Mutations in a minibinder against a DPANN Lrp/AsnC family regulator

The target was an Lrp/AsnC family transcriptional regulator from the DPANN group.

Target sequence: MLLNKSAMVMCGCITMKAYVQVSLDSAREKEVLEKLQSLPEVIDVHILFGEWDMIAKIDLPNPEELGSFVIDKIRSLPGVKLTSTMVIAK

Starting binder sequence: SDDDEDELIVMDIENLDPELLAALLGALYILNNDDDPERALAVARRALRLARRAGDERAQEIARQLIRVIRRRMRRS

The predicted pose of the binder on its target:
């Protein structure tokens, strides 16, 4: 169903999915991309052109884990300047 | 398909008051995972009231968008 790096995804109707746009310090793009791709909760990462540098699709089991993941695992990465999270409403 | 009906809600996770964030995300969770849009609507309306009391215009916009999405879901079910 979904390309999923995490055993935390149980089924499509029990999880919360979001896109996170990420702006970066220019010197760390490769490092941040590789780090994001390594995280089990990150389904896909794409490079963007414009005011945002990357967009990651994430999948987490509940609101608390989604909120803490963005703050603790994405925003905290060295090189990440700003994030904007768009939660999917089905 | 489900993608055609999906909507994206910009959630200011980094800057919202934790109580407001919990309410908004909670309503989304109910909408996405439970077949209980009336409960999701009640939670979203509570979030709107909290946002108004706090004077947080961004949180009010998010809550209004969420209410609109929930009500559209109710009409389609």
């Amino acid at each position: 169903m979904l390309l999923n790096k995490s055993a935390m995804v149980m089924c499509g109707c029990i999880t919360m999915k979001a896109y996170v746009q990420v702006s970066l310090d220019s010197a760390r793009e490769k490092e941040v991309l590789e780090k994001l791709q390594s995280l089990p909760e990150v389904i896909d990462v794409h490079i963007l052109f414009g005011e945002w540098d990357m967009i990651a699709k994430i999948d987490l089991p509940n609101p608390e884990e989604l909120g803490s993941f963005v703050i603790d695992k994405i925003r905290s990465l060295p090189g990440v300047k700003l994030t904007s999270t768009m939660v999917i409403a089905k | 398909s489900d993608d055609d009906e999906d909507e994206l809600i910009v959630m200011d996770i980094e800057n919202l008051d934790p109580e407001l964030l919990a309410a908004l995300l909670g309503a989304l969770y109910i909408l996405n995972n439970d077949d209980d849009p009336e409960r999701a609507l009640a939670v979203a309306r509570r979030a709107l009231r909290l946002a108004r009391r706090a004077g947080d215009e961004r949180a009010q916009e998010i809550a209004r968008q969420l209410i609109r999405v929930i009500r559209r879901r109710m009409r389609r079910s």

All structures and outcomes here were computed rather than measured, with binding predicted from a model's score for the interface.

1. The first step put glutamine in place of the binder's Asp6, a loop residue lying against target Ile88 and Lys90. Predicted binding was essentially unchanged, and the starting design remained the current lead. Glutamine kept only the Ile88 contact, suggesting that a negative charge beside Lys90 contributed little.

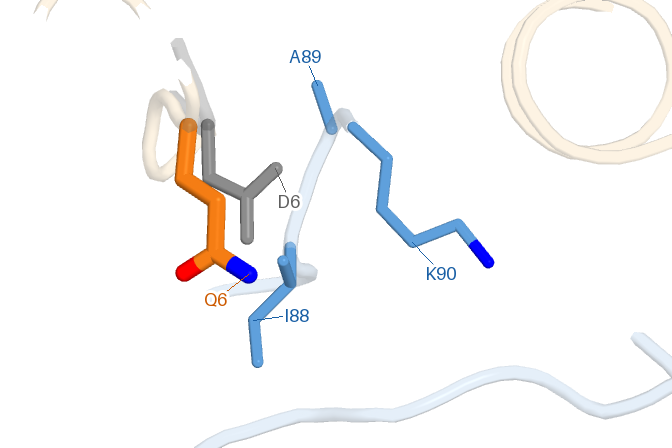
Glutamine (orange) in place of Asp6 (gray), with target Ile88, Ala89 and Lys90 in blue. Here and below, any dashes link polar atoms that lie close in one sampled model; the text follows the consensus of the predictions, so the two can differ.

2. Tyrosine went in place of Asp6, isoleucine in place of Met11 and tyrosine in place of Asn32. Met11 had made a backbone hydrogen bond with target Thr85 and touched Val87, while Asn32, in the first helix, had hydrogen-bonded to the target backbone at Ile88 and Lys90. The variant was far inferior by the score. It could not be placed reliably, so contacts offered no explanation, although a bulky ring would be unlikely to reproduce asparagine's bonds.

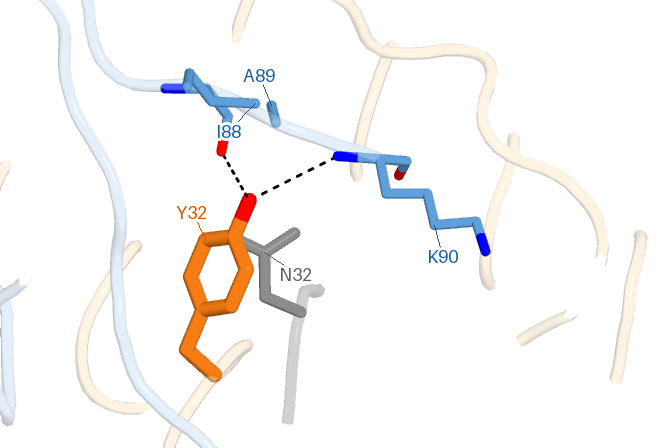
Tyrosine in place of Asn32, with target Ile88, Ala89 and Lys90.

3. Isoleucine was tried in place of Tyr29, which reached from the first helix to target Met16, Asn62 and Pro63. The mutation was predicted to be neutral and was not kept. Isoleucine held only Pro63, but binder Ile13 and Leu25 gained contact with target Leu66, and Leu25 with Met16, perhaps compensating.

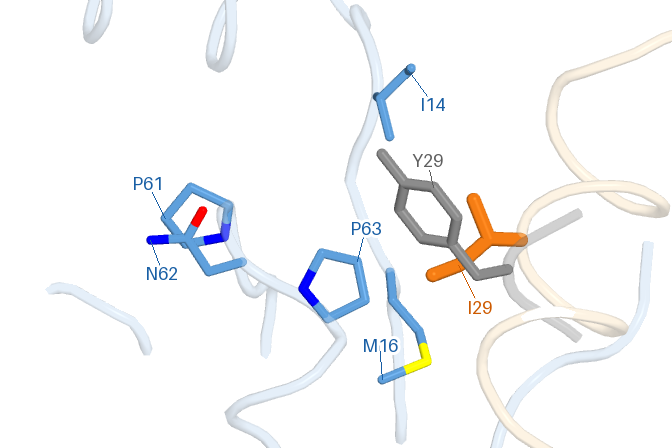
Isoleucine in place of Tyr29, with target Met16, Asn62 and Pro63.

4. Lysine went in place of Arg73, a third-helix residue that grazed target Lys90. Predicted binding was improved, making this the current lead. Lysine also merely grazed Lys90, so the contacts did not explain the gain.

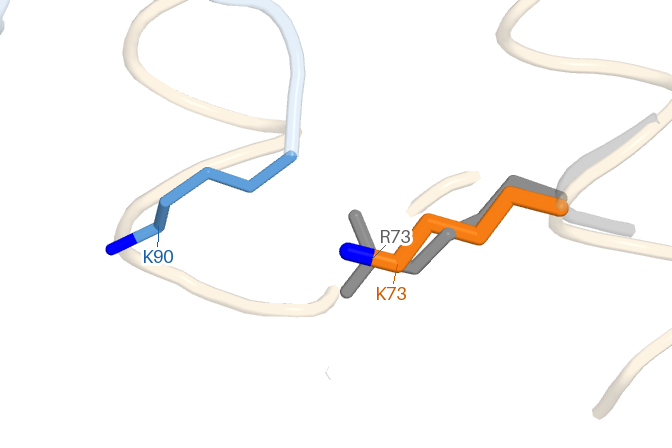
Lysine in place of Arg73, with target Lys90.

5. This step combined lysine in place of Ser1, tyrosine in place of Glu14 and arginine in place of Leu25. Ser1 had no lasting target contact, loop residue Glu14 formed a salt bridge with target Arg75 and a hydrogen bond to Thr83, and first-helix Leu25 rested on target Pro63. The combination was predicted to weaken binding greatly. No dependable complex emerged; losing the salt bridge and putting charge into a nonpolar contact were both plausible causes.

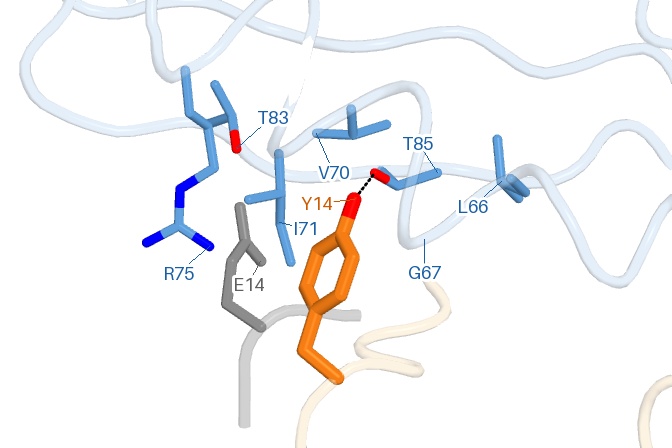
Tyrosine in place of Glu14, with target Ile71, Arg75 and Thr83.

6. Alanine was put in place of both Asp6, beside target Ile88 and Lys90, and Val69, a third-helix residue that brushed target Ala89. The pair was predicted to be deleterious. Ala6 made only glancing contacts, Ala69 made no steady ones, and binder Tyr29 lost target Asn62, although Leu25 gained target Leu66. Either shortened side chain might have loosened the packing.

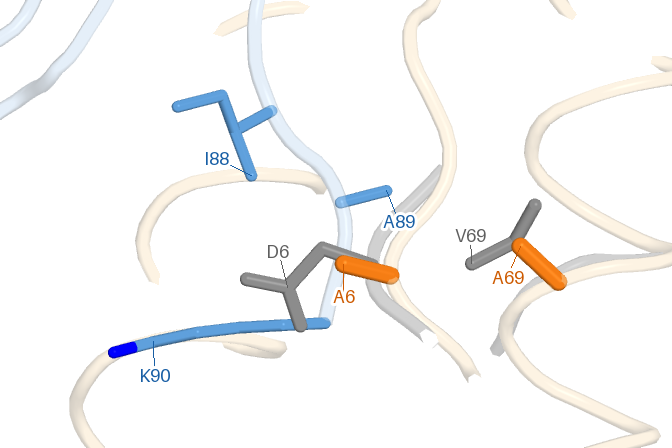
Alanine in place of Asp6 and Val69, with target Ile88, Ala89 and Lys90.

7. Aspartate went in place of Glu7, valine in place of Glu14 and methionine in place of Asn32. Glu7, in the binder's strand, had paired its backbone with target Ala89; Glu14 had engaged target Arg75 and Thr83, and Asn32 the target backbone. Predicted binding was sharply reduced, and the binder's position became uncertain. Neither valine nor methionine could supply the polar bonds of the side chain it replaced, a possible cause.

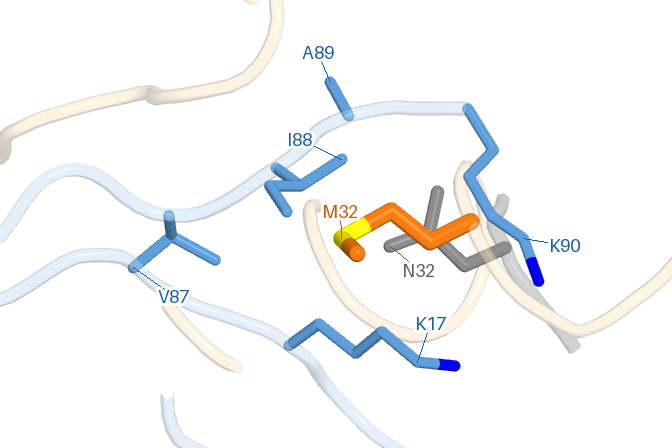
Methionine in place of Asn32, overlaid on the earlier design's pose, with target Ile88, Ala89 and Lys90.

8. The mutations were arginine in place of Val10, valine in place of Met11 and arginine in place of Gly55. Strand residue Val10 had skimmed target Ser84, Thr85 and Met86, Met11 had engaged target Thr85 and Val87, and loop residue Gly55 had no regular target partner. Far superior by the score, this became the current lead. Arg10 hydrogen-bonded to target Gln21 and Ser84 and lay against Met86, while Val11 preserved methionine's contacts and Arg55 added none. Arg10, with its long stem and polar tip, seemed the likeliest contributor, but was never tested alone.

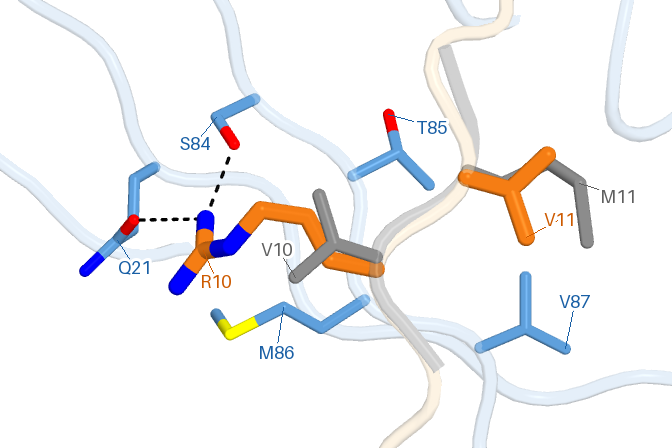
Arginine in place of Val10 and valine in place of Met11, with target Gln21 and Ser84 through Val87.

9. Phenylalanine went in place of Ile9, which paired its backbone with target Val87 and touched Ala89, and isoleucine in place of Leu28, which met both from the first helix. The pair was predicted to strengthen binding and entered the current lead. Phe9 kept the same partners, Ile28 added target Met16, and binder Leu25 reached target Val87. Fuller coverage of this hydrophobic patch probably helped.

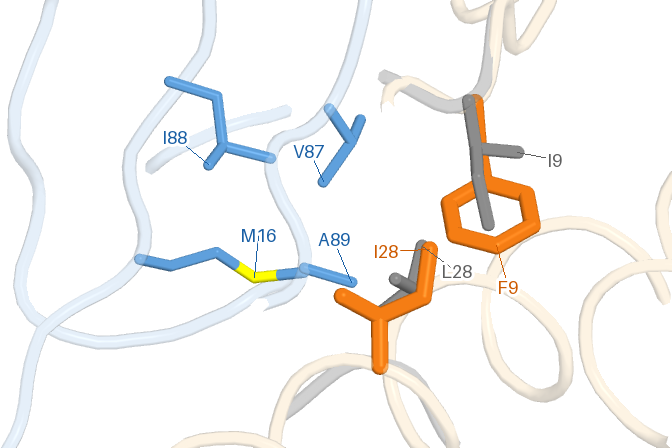
Isoleucine in place of Leu28 and phenylalanine in place of Ile9, with target Met16, Val87 and Ala89.

10. Aspartate was tried in place of Glu14, the partner of target Arg75 and Thr83, with leucine in place of Ala22, a first-helix residue without steady target contact. The result was inferior by the score. Asp14 retained both partners and Leu22 gained target Pro63 and Glu64, so no lost contact explained it. The shorter acid may have bridged less comfortably, or leucine may have crowded the helix.

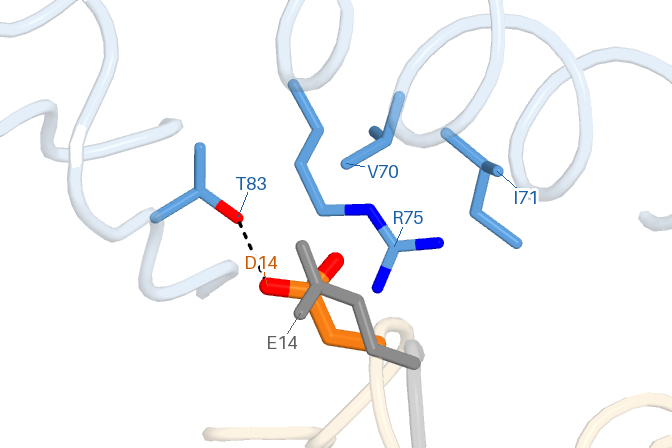
Aspartate in place of Glu14, with target Val70, Ile71, Arg75 and Thr83.

11. This step put isoleucine in place of Phe9, aspartate in place of Glu14 and lysine in place of Arg39. Phe9 had engaged target Val87 and Ala89, and Glu14 target Arg75 and Thr83; second-helix Arg39 had no persistent target contact. Predicted binding was reduced. Asp14 kept the salt bridge but lost Thr83, and binder Leu25 lost target Val87. The shorter acid, shared with step 10, was a reasonable suspect.

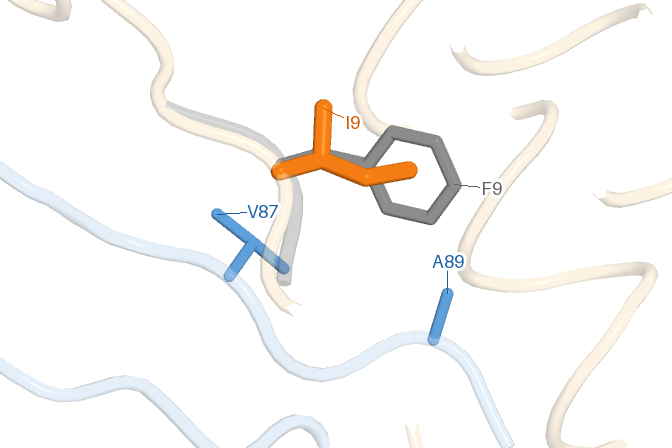
Isoleucine in place of Phe9, with target Val87 and Ala89.

12. In the first helix, tyrosine went in place of Gly26, which grazed target Pro63, and isoleucine in place of Tyr29, which now covered target Ile14, Met16, Asn62 and Pro63. Together they were predicted to be strongly deleterious. Tyr26 met target Pro63 and hydrogen-bonded to Glu64, but Ile29 lost target Ile14 and Asn62, and Ile28 lost target Met16. Since Ile29 had been neutral in an earlier background, bulk at position 26 may have displaced the helix.

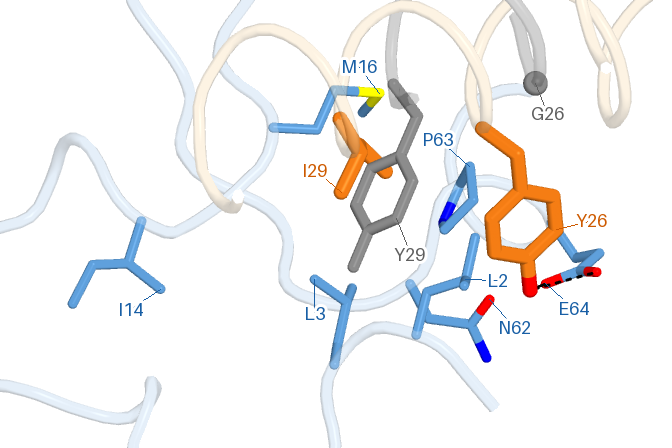
Isoleucine in place of Tyr29 and tyrosine in place of Gly26, with target Met16, Pro63 and Glu64.

13. Glutamate went in place of Asp6, which in the current lead rested only on target Ile88. The score rated the two about equal, and aspartate stayed. Glutamate also reached target Lys90, again suggesting that this contact mattered little.

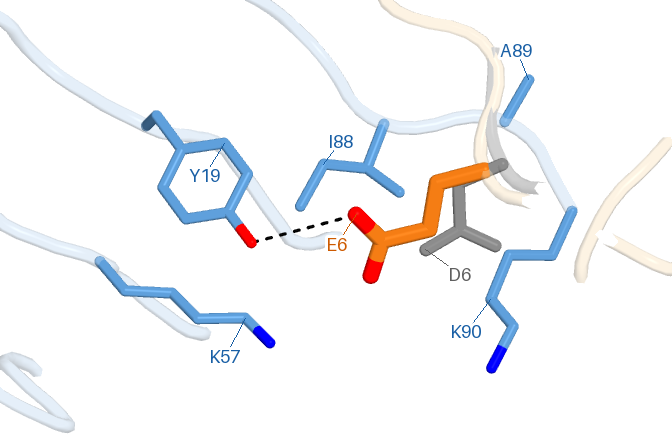
Glutamate in place of Asp6, with target Tyr19, Lys57, Ile88 and Lys90.

14. Aspartate was put in place of both Glu14 and Tyr29, with lysine in place of Arg39, outside the interface. Glu14 had held target Arg75 and Thr83, and Tyr29 the target patch around Met16 and Pro63. Predicted binding was greatly reduced. Asp14 kept only its salt bridge, Asp29 only Pro63, and binder Ile13 lost target Ile71 and Thr85. Despite some new packing elsewhere, two parts of the interface appeared to have loosened together.

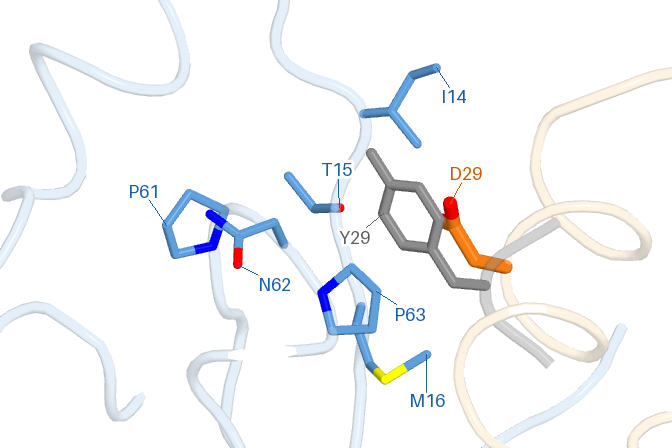
Aspartate in place of Tyr29, with target Ile14, Met16, Asn62 and Pro63.

15. Aspartate in place of Tyr29 was then tried alone, removing the ring from target Ile14, Met16, Asn62 and Pro63. It was predicted to weaken binding, though less than the preceding combination. Only Pro63 remained in contact with it, and a short, charged side chain probably suited this largely nonpolar patch poorly. The milder loss implied that the other mutations in step 14 had carried a cost too.

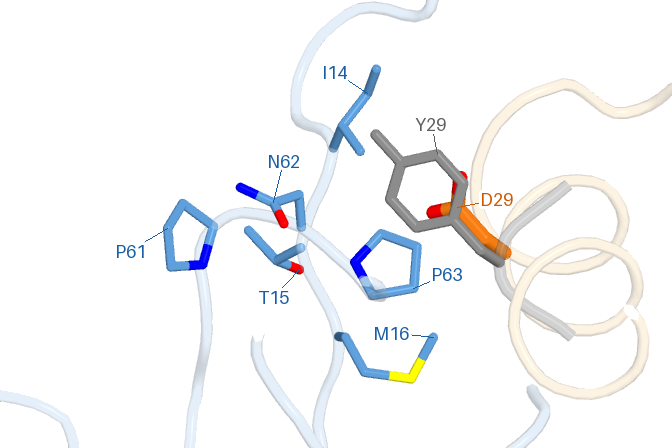
Aspartate in place of Tyr29, with target Ile14 through Met16 and Pro61 through Pro63.

16. Glutamate went in place of Asp6, beside target Ile88, and isoleucine in place of Phe9, beside target Val87 and Ala89. The pair was predicted to be neutral and was not adopted. Glu6 added target Lys90 and Ile9 kept the backbone pairing, while binder Leu25 lost target Val87. As Glu6 alone had been neutral, the ring seemed dispensable, pointing to Ile28 for the gain in step 9.

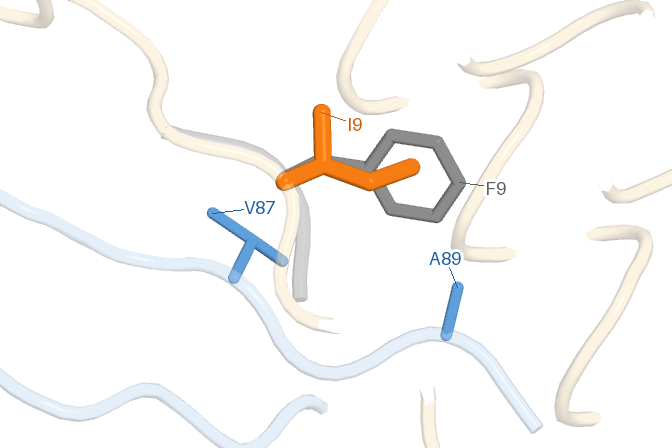
Isoleucine in place of Phe9, with target Val87 and Ala89.

17. Alanine was tried in place of Asp6, which touched target Ile88, with lysine in place of Glu14, which engaged target Arg75 and Thr83. This variant was inferior by the score. Ala6 only skimmed the target, while Lys14 lost Thr83 and brought a positive charge close to Arg75. Repulsion was a likely contributor, although Ala6 had also featured in the loss at step 6.

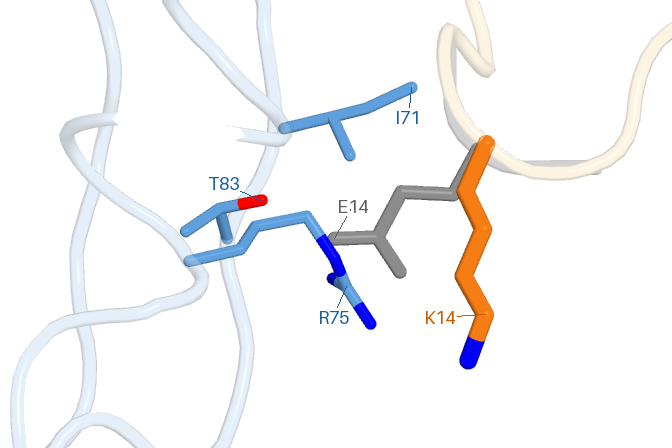
Lysine in place of Glu14, with target Ile71, Arg75 and Thr83.

The best design overall came from step 9 and carried Phe9, Arg10, Val11, Ile28, Arg55 and Lys73. It was far superior to the start by the score, with a confidently predicted interface.

Final binder sequence: SDDDEDELFRVDIENLDPELLAALLGAIYILNNDDDPERALAVARRALRLARRARDERAQEIARQLIRVIRRKMRRS

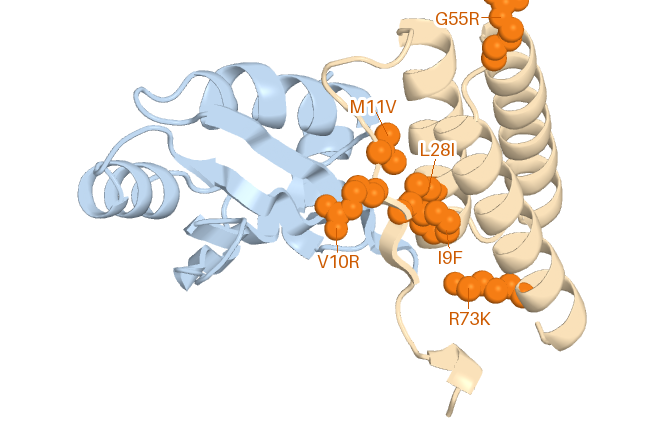
The final complex, with the target pale blue, the binder pale orange and side chains differing from the start as orange spheres.

The predictions favored a binder whose backbone at positions 7, 9 and 11 paired with target Ala89, Val87 and Thr85. Along that stretch, Leu8 covered target Tyr19, Met86 and Ile88, position 9 accepted phenylalanine or isoleucine, and the largest gain came with a long hydrogen-bond donor, Arg10, reaching target Gln21 and Ser84. Nonpolar side chains lined the adjoining surface: Ile13 against target Val70 and Ile71, and Leu25, Ile28 and Tyr29 over the target patch of Met16, Pro63 and Val87. At the edges, the favored designs kept Glu14 opposite target Arg75 and Thr83, and Asn32 and Asn33 bonded to the target backbone, as Lys73 also was in the final model. Position 6 tolerated aspartate, glutamate or glutamine.

The predictions directly disfavored aspartate at position 29. Every variant that replaced Glu14 or Asn32, enlarged position 22 or 26, charged position 25 or put alanine at position 6 also had reduced predicted binding, though those mutations were only tested in combinations.